# A nanobody against RaiA, side chain by side chain

The starting design is a nanobody that sits across a helical face of its target, the ribosome-associated translation inhibitor RaiA from a Candidatus Woesearchaeota archaeon. All structures and outcomes here come from computation, and none has been measured experimentally.

Target sequence: MTDEVITLGGNIELSGFREVEKINNVVINKIVGNYARKFKDSCSNFEKLHLQLKHIGSENKQVELHAKVTDNGKVFASQVVDRNLYFALDAVLKKIKAEIDK

Starting nanobody: QVQLVESGGGLVQAGGSLRLSCAASRSISDFLGMGWYRQAPGKQRELVADIISSQGTNYADSVKGRFTIARDNAKNTAYLQMNSLKPEDTAVYYCNAKIYEGGVQSLWGQGTQVTVSS

This is the structural model for those sequences.
């Protein structure tokens, strides 16, 4: 029921973000947008970014964040667990960016 | 550049209360989080309490039920209400803010001394 996919810019999909986007969509979109620009600059053909958010741990105080970027048919994926969603967003996308830049 | 200014520290007897304030030099409405850390002599800096945007409040086990964190966006200020103070709460208390400017950045205040006498 909260697994709706939010689409940004036509090729960015956020799964599990519905409740946090209601509260703080400006900050989330700013971080995601910053990395989407970096992927567009670095990738041969930036096809898709998919982010999946899960709340885990005691009292759902931790987040598990999975990211996939498709670049010209090649898939880069990473995941992070952190108490702070915004650290997790920055960290997981930074890991993918580093893999793309190899 | 964003600055954080702490106030409200001091000397207090065990069982007493203090309220710490952390005023930001600009709007805090888009901050990723704000919180308080403390460092006692000979110890590592530890999280006391924080508010993470869209995730709520969190407290160290040692202060649960005694300390309360709050934000007042209209005053660009975070507060730490510290009740039932104990000598082991003696430390320098630091305000921390997380912001997004070209990446996630951590900002620290200069710290305020809290001393709890027995």
């Amino acid at each position: 029921m909260t697994d709706e996919v939010i689409t940004l810019g036509g090729n960015i999909e956020l799964s599990g973000f519905r409740e946090v986007e209601k509260i703080n969509n400006v900050v989330i979109n700013k971080i995601v947008g910053n990395y989407a620009r970096k992927f567009k600059d670095s990738c041969s053909n930036f096809e898709k970014l998919h982010l999946q958010l899960k709340h885990i741990g005691s009292e759902n105080k931790q987040v598990e964040l999975h990211a996939k970027v498709t670049d010209n048919g090649k898939v880069f994926a990473s995941q992070v667990v952190d108490r702070n969603l915004y650290f997790a967003l920055d960290a997981v996308l930074k890991k993918i960016k580093a893999e793309i830049d190899k | 550049q964003v600055q954080l200014v702490e106030s409200g520290g001091g000397l207090v007897q065990a069982g007493g209360s203090l309220r710490l304030s952390c005023a930001a030099s600009r709007s805090i409405s888009d901050f990723l989080g704000m919180g308080w850390y403390r460092q006692a002599p000979g110890k590592q800096r530890e999280l006391v309490a924080d508010i993470i945007s869209s995730q709520g409040t969190n407290y160290a086990d040692s202060v649960k039920g005694r300390f309360t964190i709050a934000r007042d966006n209209a005053k660009n200020t975070a507060y730490l209400q510290m009740n039932s103070l104990k000598p082991e709460d003696t430390a320098v208390y630091y305000c921390n803010a997380k912001i997004y400017e070209g990446g996630v950045q951590s900002l620290w205040g200069q710290g305020t001394q809290v001393t709890v006498s027995s």

Residues are numbered sequentially along each chain, without an antibody numbering scheme. In CDR1, the binder's Leu32 rests against the target's Val27 and Tyr86. In CDR2, Asp50 forms a salt bridge with the target's Arg83, while residues 52 to 55 gather around its Asn84, Leu85 and Tyr86 and reach its Ile23 and Asn24. CDR3 lays Lys98 and Val104 against the target's Phe87, and Tyr100 along the neighboring helix.

## The helical face and Tyr86

The Y100S mutant is predicted to bind less tightly than the running best, here the starting design. The binder's Tyr100 lies against the target's Lys30 and Ile31 and hydrogen-bonds to its Asn34. With serine, no reliable placement emerges, probably because so short a side chain cannot cover that helix.

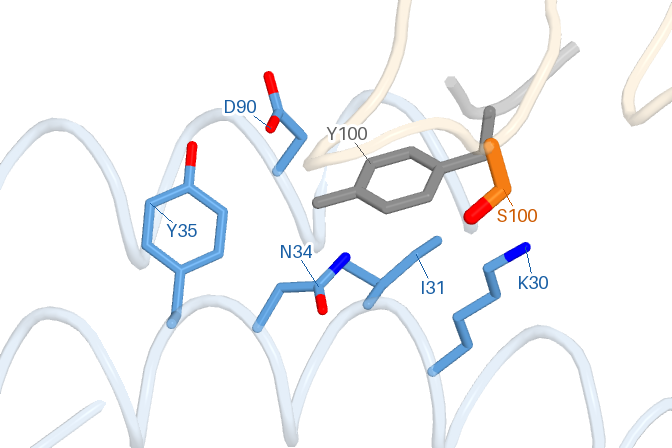
Y100S near the target's Lys30, Ile31 and Asn34, with the old side chain gray, the new one orange and target residues blue. In every panel, a dashed line is a polar contact in that particular model; only those that persist from model to model count as bonds in the text.

Relative to the running best, I52L/S53H seems to leave predicted complex formation about the same. The binder's Leu52 keeps the target's Asn84 but loses Tyr86. His53 still touches that ring and hydrogen-bonds to the target's Asn24, though its backbone bond to Tyr86 is gone. Gains and losses elsewhere may balance, and neither edit is kept.

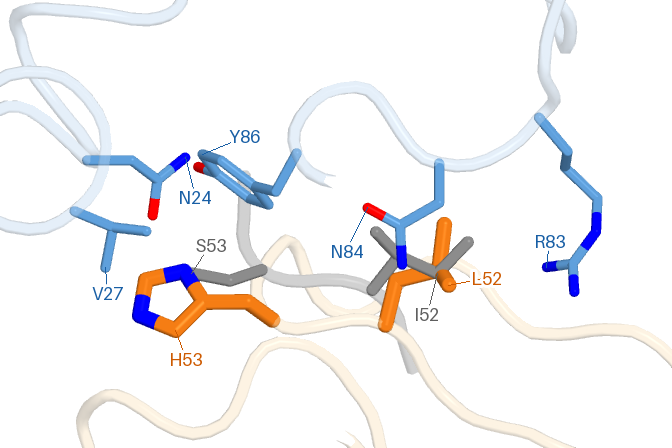
I52L/S53H beside the target's Asn24, Asn84 and Tyr86.

When Y100K/V104K is applied, contact with the target is expected to weaken. The original side chains cover the target's Ile31 and Phe87, and the mutant has no dependable pose. Lysines may suit these nonpolar surfaces poorly, despite the target's Asp90 nearby, but their effects cannot be separated here.

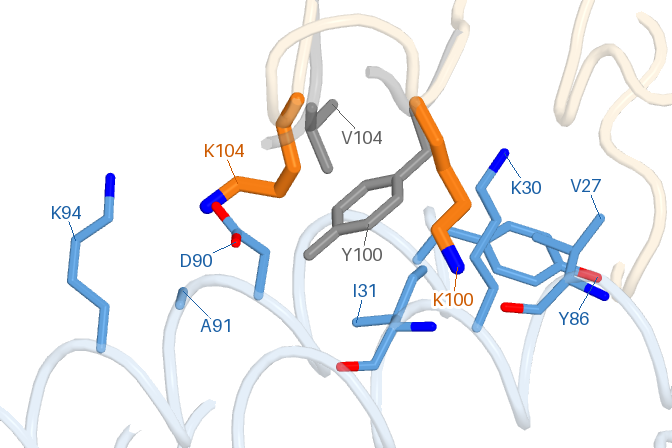
Y100K/V104K laid onto the earlier design's pose, near the target's Lys30, Ile31 and Asp90.

The predicted consequence of S54G is stronger binding. The binder's Ser54 touches the target's Ile23 and hydrogen-bonds to Tyr86, whereas glycine only grazes them. In exchange, the binder's Gly56 gains a backbone hydrogen bond to the target's Arg83, and Asn58 reaches its Lys61. Removing the side chain plausibly lets CDR2 settle, and S54G joins the running best.

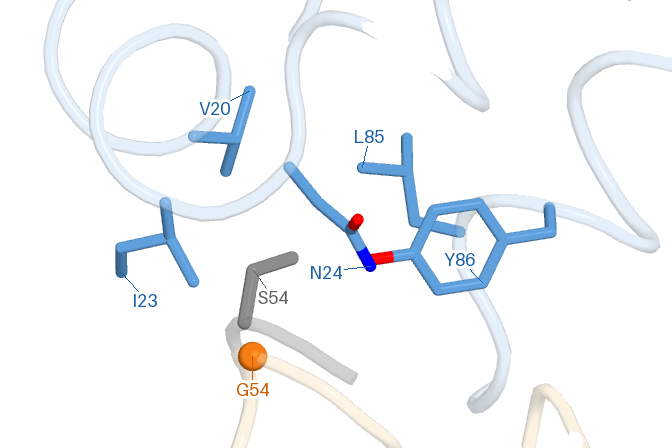
S54G beside the target's Ile23, Leu85 and Tyr86.

## Around Arg83 and Phe87

The D50W/K98G mutant should, by prediction, bind far less tightly than the running best. It removes both the binder's salt bridge to the target's Arg83 and a side chain lying on its Phe87, and no convincing pose remains. Lost charge pairing, tryptophan's bulk or the gap left by glycine could each contribute.

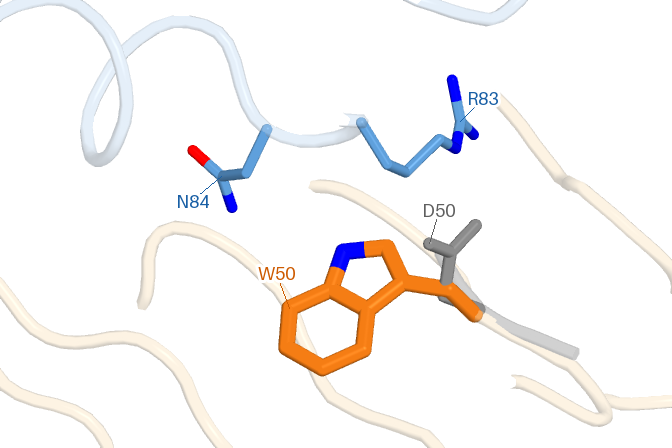
D50W laid onto the earlier design's pose, by the target's Arg83 and Asn84.

Against the running best, T57I/K98E seems to disfavor the modelled complex. The binder's Glu98 still touches the target's Phe87, but Ile57 loses the backbone hydrogen bond to its Lys61. Contacts with the target's Arg83 shift partly from CDR2 to the framework's Tyr37 and Leu47. Either edit could be responsible.

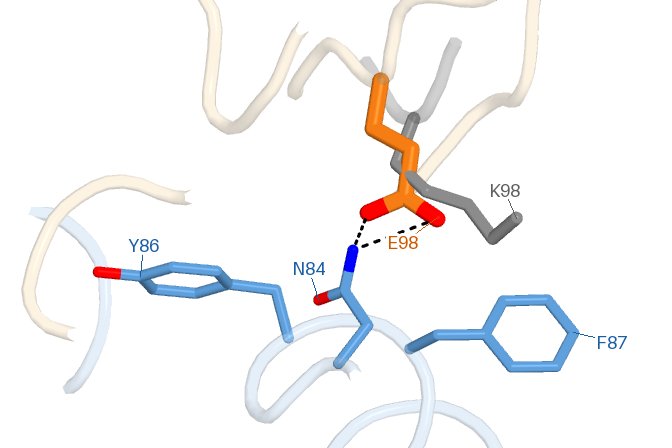
K98E near the target's Asn84, Tyr86 and Phe87.

With T57V applied, predicted contact should persist unchanged. The binder's Val57 keeps the hydrogen bond to the target's Lys61, which uses the binder's backbone and needs no threonine hydroxyl. With nothing gained, Thr57 stays.

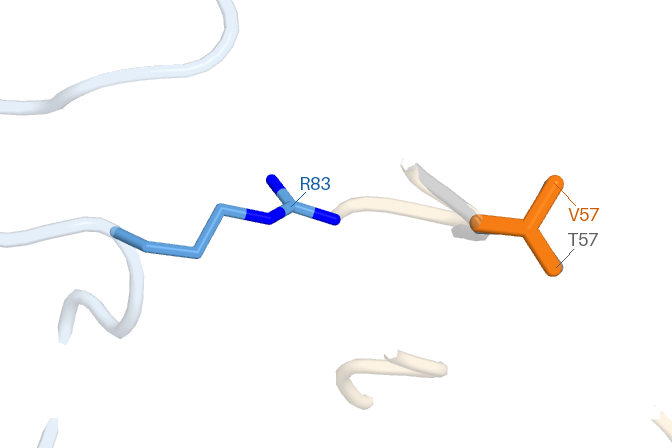
T57V near the target's Arg83.

For N58Y, the computed consequence is preserved binding. Like the binder's asparagine, tyrosine lies against the target's Lys61 and Arg83. These long, flexible side chains apparently accommodate a ring without rewarding it, and Asn58 remains.

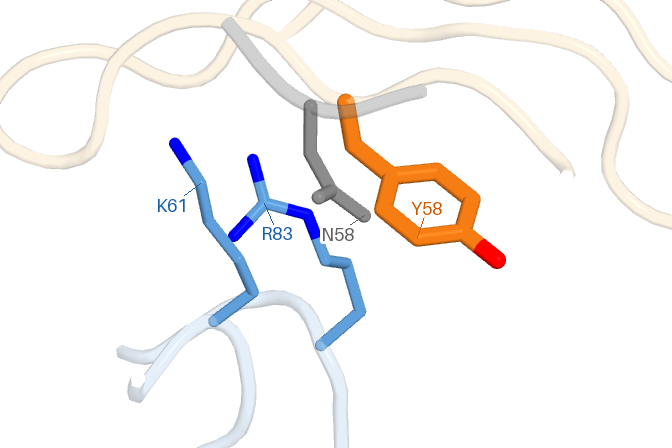
N58Y against the target's Lys61 and Arg83.

The S106R mutant is expected to bind less tightly than the running best. The binder's Ser106 only brushes the target's Phe87, yet with arginine the complex cannot be placed reliably. A long, charged side chain may crowd this edge, though so slight a contact explains little.

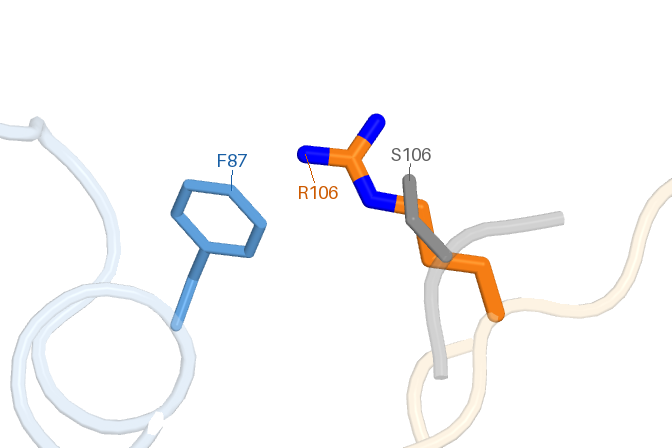
S106R beside the target's Phe87.

## The loops over the two helices

Relative to the running best, G54I seems to disfavor predicted complex formation strongly. The binder's Gly54 sits just off the target's Ile23 and Tyr86, an apparently inviting spot for a hydrophobic group, but isoleucine yields no trustworthy pose. The order of glycine, serine, then isoleucine suggests limited room or a backbone shape that resists branching.

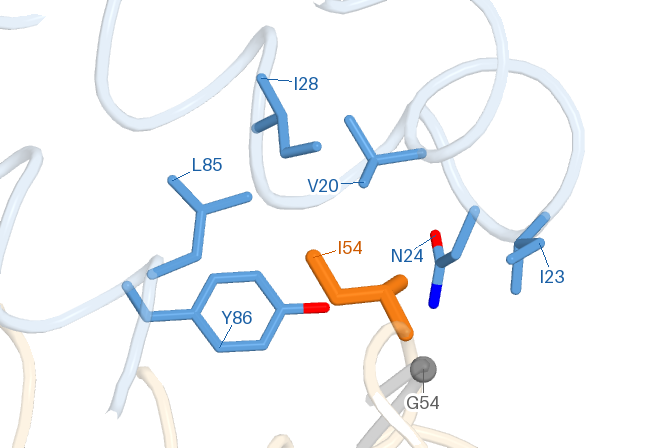
G54I among the target's Val20, Ile23, Leu85 and Tyr86.

When L32V/V104P is applied, modelled contact should strengthen. The binder's Val32 retains the target's Val27 and Tyr86, while Pro104 keeps its Phe87 and Asp90 but gives up Ile31 and Tyr86. The binder's Tyr100 gains a hydrogen bond to Asp90, although some CDR2 contacts lapse. A closer fit or a stiffer CDR3 might explain the gain; neither edit can be credited alone, and both are carried forward.

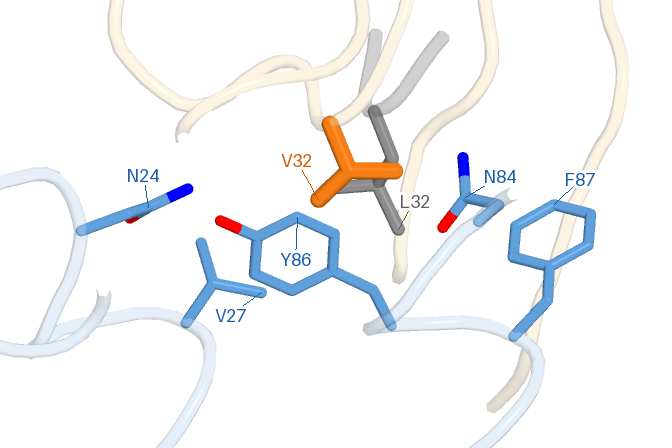
L32V near the target's Val27, Tyr86 and Phe87.

The expected consequence of E101W is weaker binding. Neither glutamate nor tryptophan at this binder position touches the target consistently, so the contacts do not explain the loss.

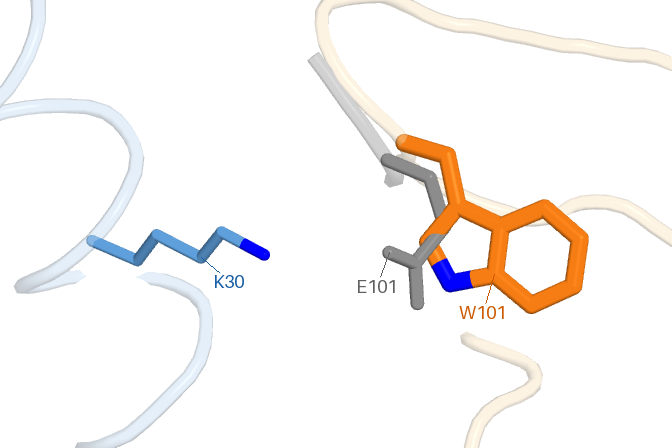
E101W near the target's Lys30.

The S53P mutant is predicted to bind far more tightly than the running best. The binder's proline gives up serine's hydrogen bond to the target's Asn24, but still lies against Tyr86 and keeps the backbone hydrogen bond to it. The binder's Val32 gains a backbone bond to the target's Asn84, and Asn58 meets its Lys61 and Arg83. Proline restricts the backbone and probably holds CDR2 in a fitting shape. The edit is kept.

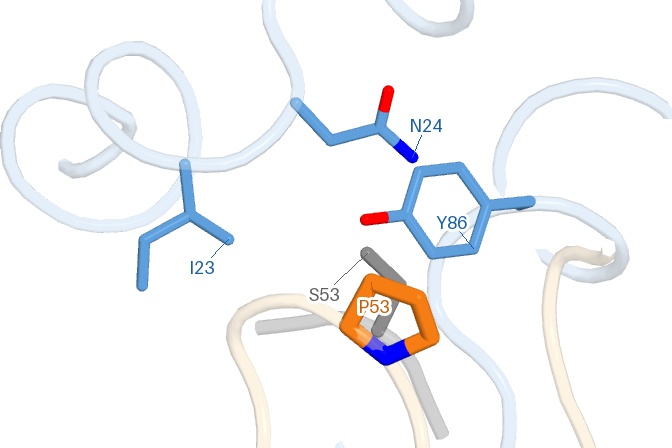
S53P beside the target's Ile23, Asn24 and Tyr86.

Compared with the running best, Y100K on its own seems to disfavor the computed complex strongly. The binder's Tyr100 now covers the target's Ile31 and hydrogen-bonds to its Asp90. Lysine could in principle pair with that aspartate, but no credible pose results. Taken with the serine mutant, this suggests that the broad ring and its hydroxyl matter together.

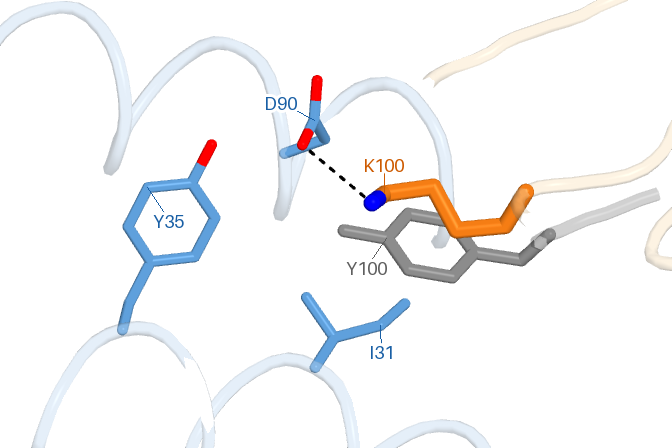
Y100K near the target's Ile31, Tyr35 and Asp90.

## CDR2 from Lys61 to Tyr86

With G56E applied, contact is predicted to hold about level. The binder's Glu56 keeps the backbone hydrogen bond to the target's Arg83. New backbone bonds reach the target's Lys22 and Asn24, but its Lys61 loses the bond from the binder's Thr57 and comes near the like-charged framework Lys64. These changes may cancel, and Gly56 stays.

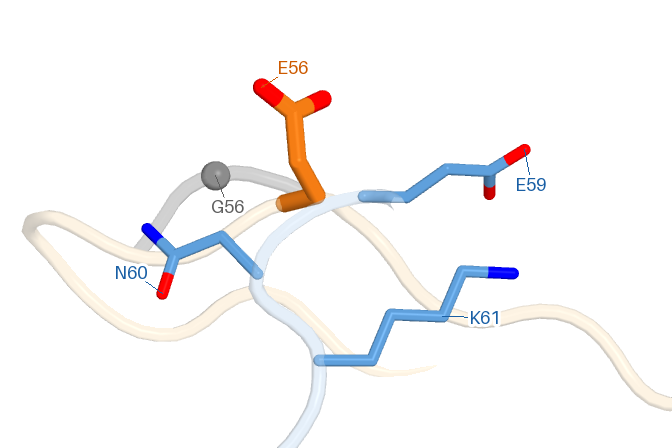
G56E near the target's Glu59, Asn60 and Lys61.

The modelled consequence of I52L alone is much weaker binding. The binder's Ile52 spans the target's Arg83, Asn84 and Tyr86, whereas leucine retains only Arg83. The two are the same size, so the position of the branch probably matters. Leucine was tolerated earlier alongside His53, suggesting that its cost depends on the surrounding residues.

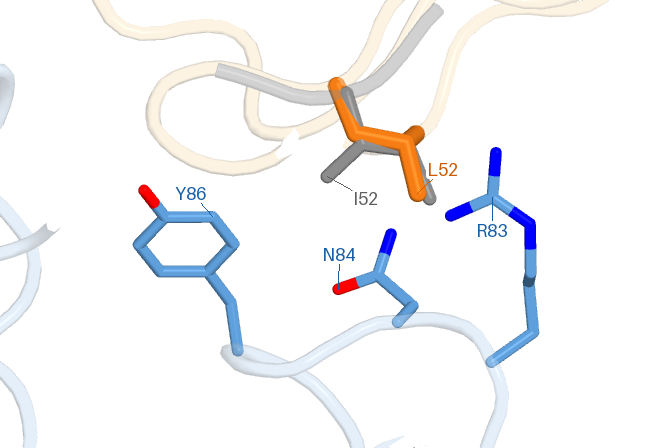
I52L beside the target's Arg83, Asn84 and Tyr86.

The P53L mutant is expected to bind less tightly than the running best. The binder's Leu53 preserves the contacts with the target's Tyr86 and also touches its Asn24. However, the binder's Ile52, Gln55 and Asn58 lose contact with the target's Tyr86, Leu85 and Lys61, respectively. This fits the idea that proline organizes the whole loop.

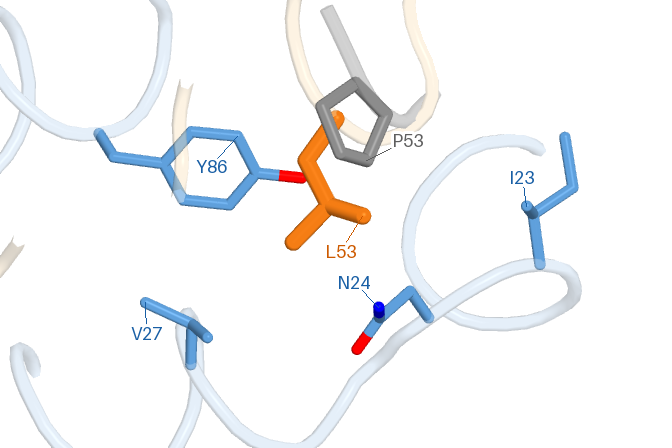
P53L near the target's Asn24, Val27 and Tyr86.

## What the target wants

The best design overall carries L32V, S53P, S54G and V104P. It has a confidently modelled interface and is predicted to bind far better than the start.

Final nanobody: QVQLVESGGGLVQAGGSLRLSCAASRSISDFVGMGWYRQAPGKQRELVADIIPGQGTNYADSVKGRFTIARDNAKNTAYLQMNSLKPEDTAVYYCNAKIYEGGPQSLWGQGTQVTVSS

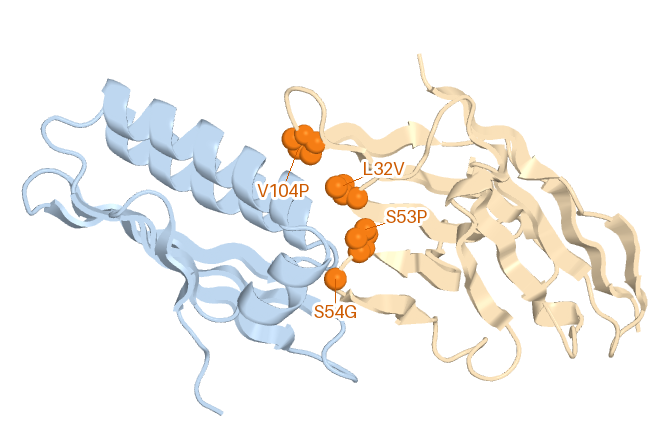
The whole final complex, with the target pale blue, the binder pale orange and side chains that differ from the start as orange spheres.

The predictions favor compact nonpolar side chains around the target's Tyr86 and Phe87: isoleucine at binder position 52, proline at 53, and Val32 with Pro104, tested only as a pair. Glycine suits position 54. Tyrosine at 100 covers the target's Ile31 while hydrogen-bonding to its Asp90.

Along the polar edge, the favored design pairs Asp50 with the target's Arg83 and Lys64 with its Glu59, and keeps Lys98 against its Phe87, though none of these was changed alone. Binder positions 56 to 58 are more forgiving, with 56 and 57 hydrogen-bonding through their backbones.

The predictions argue against bulk at 54, leucine at 52 or 53 in the final loop, serine or lysine at 100, tryptophan at 101 and arginine at 106. Overall, they favor well-shaped loops that fit closely over larger side chains that reach for extra contacts.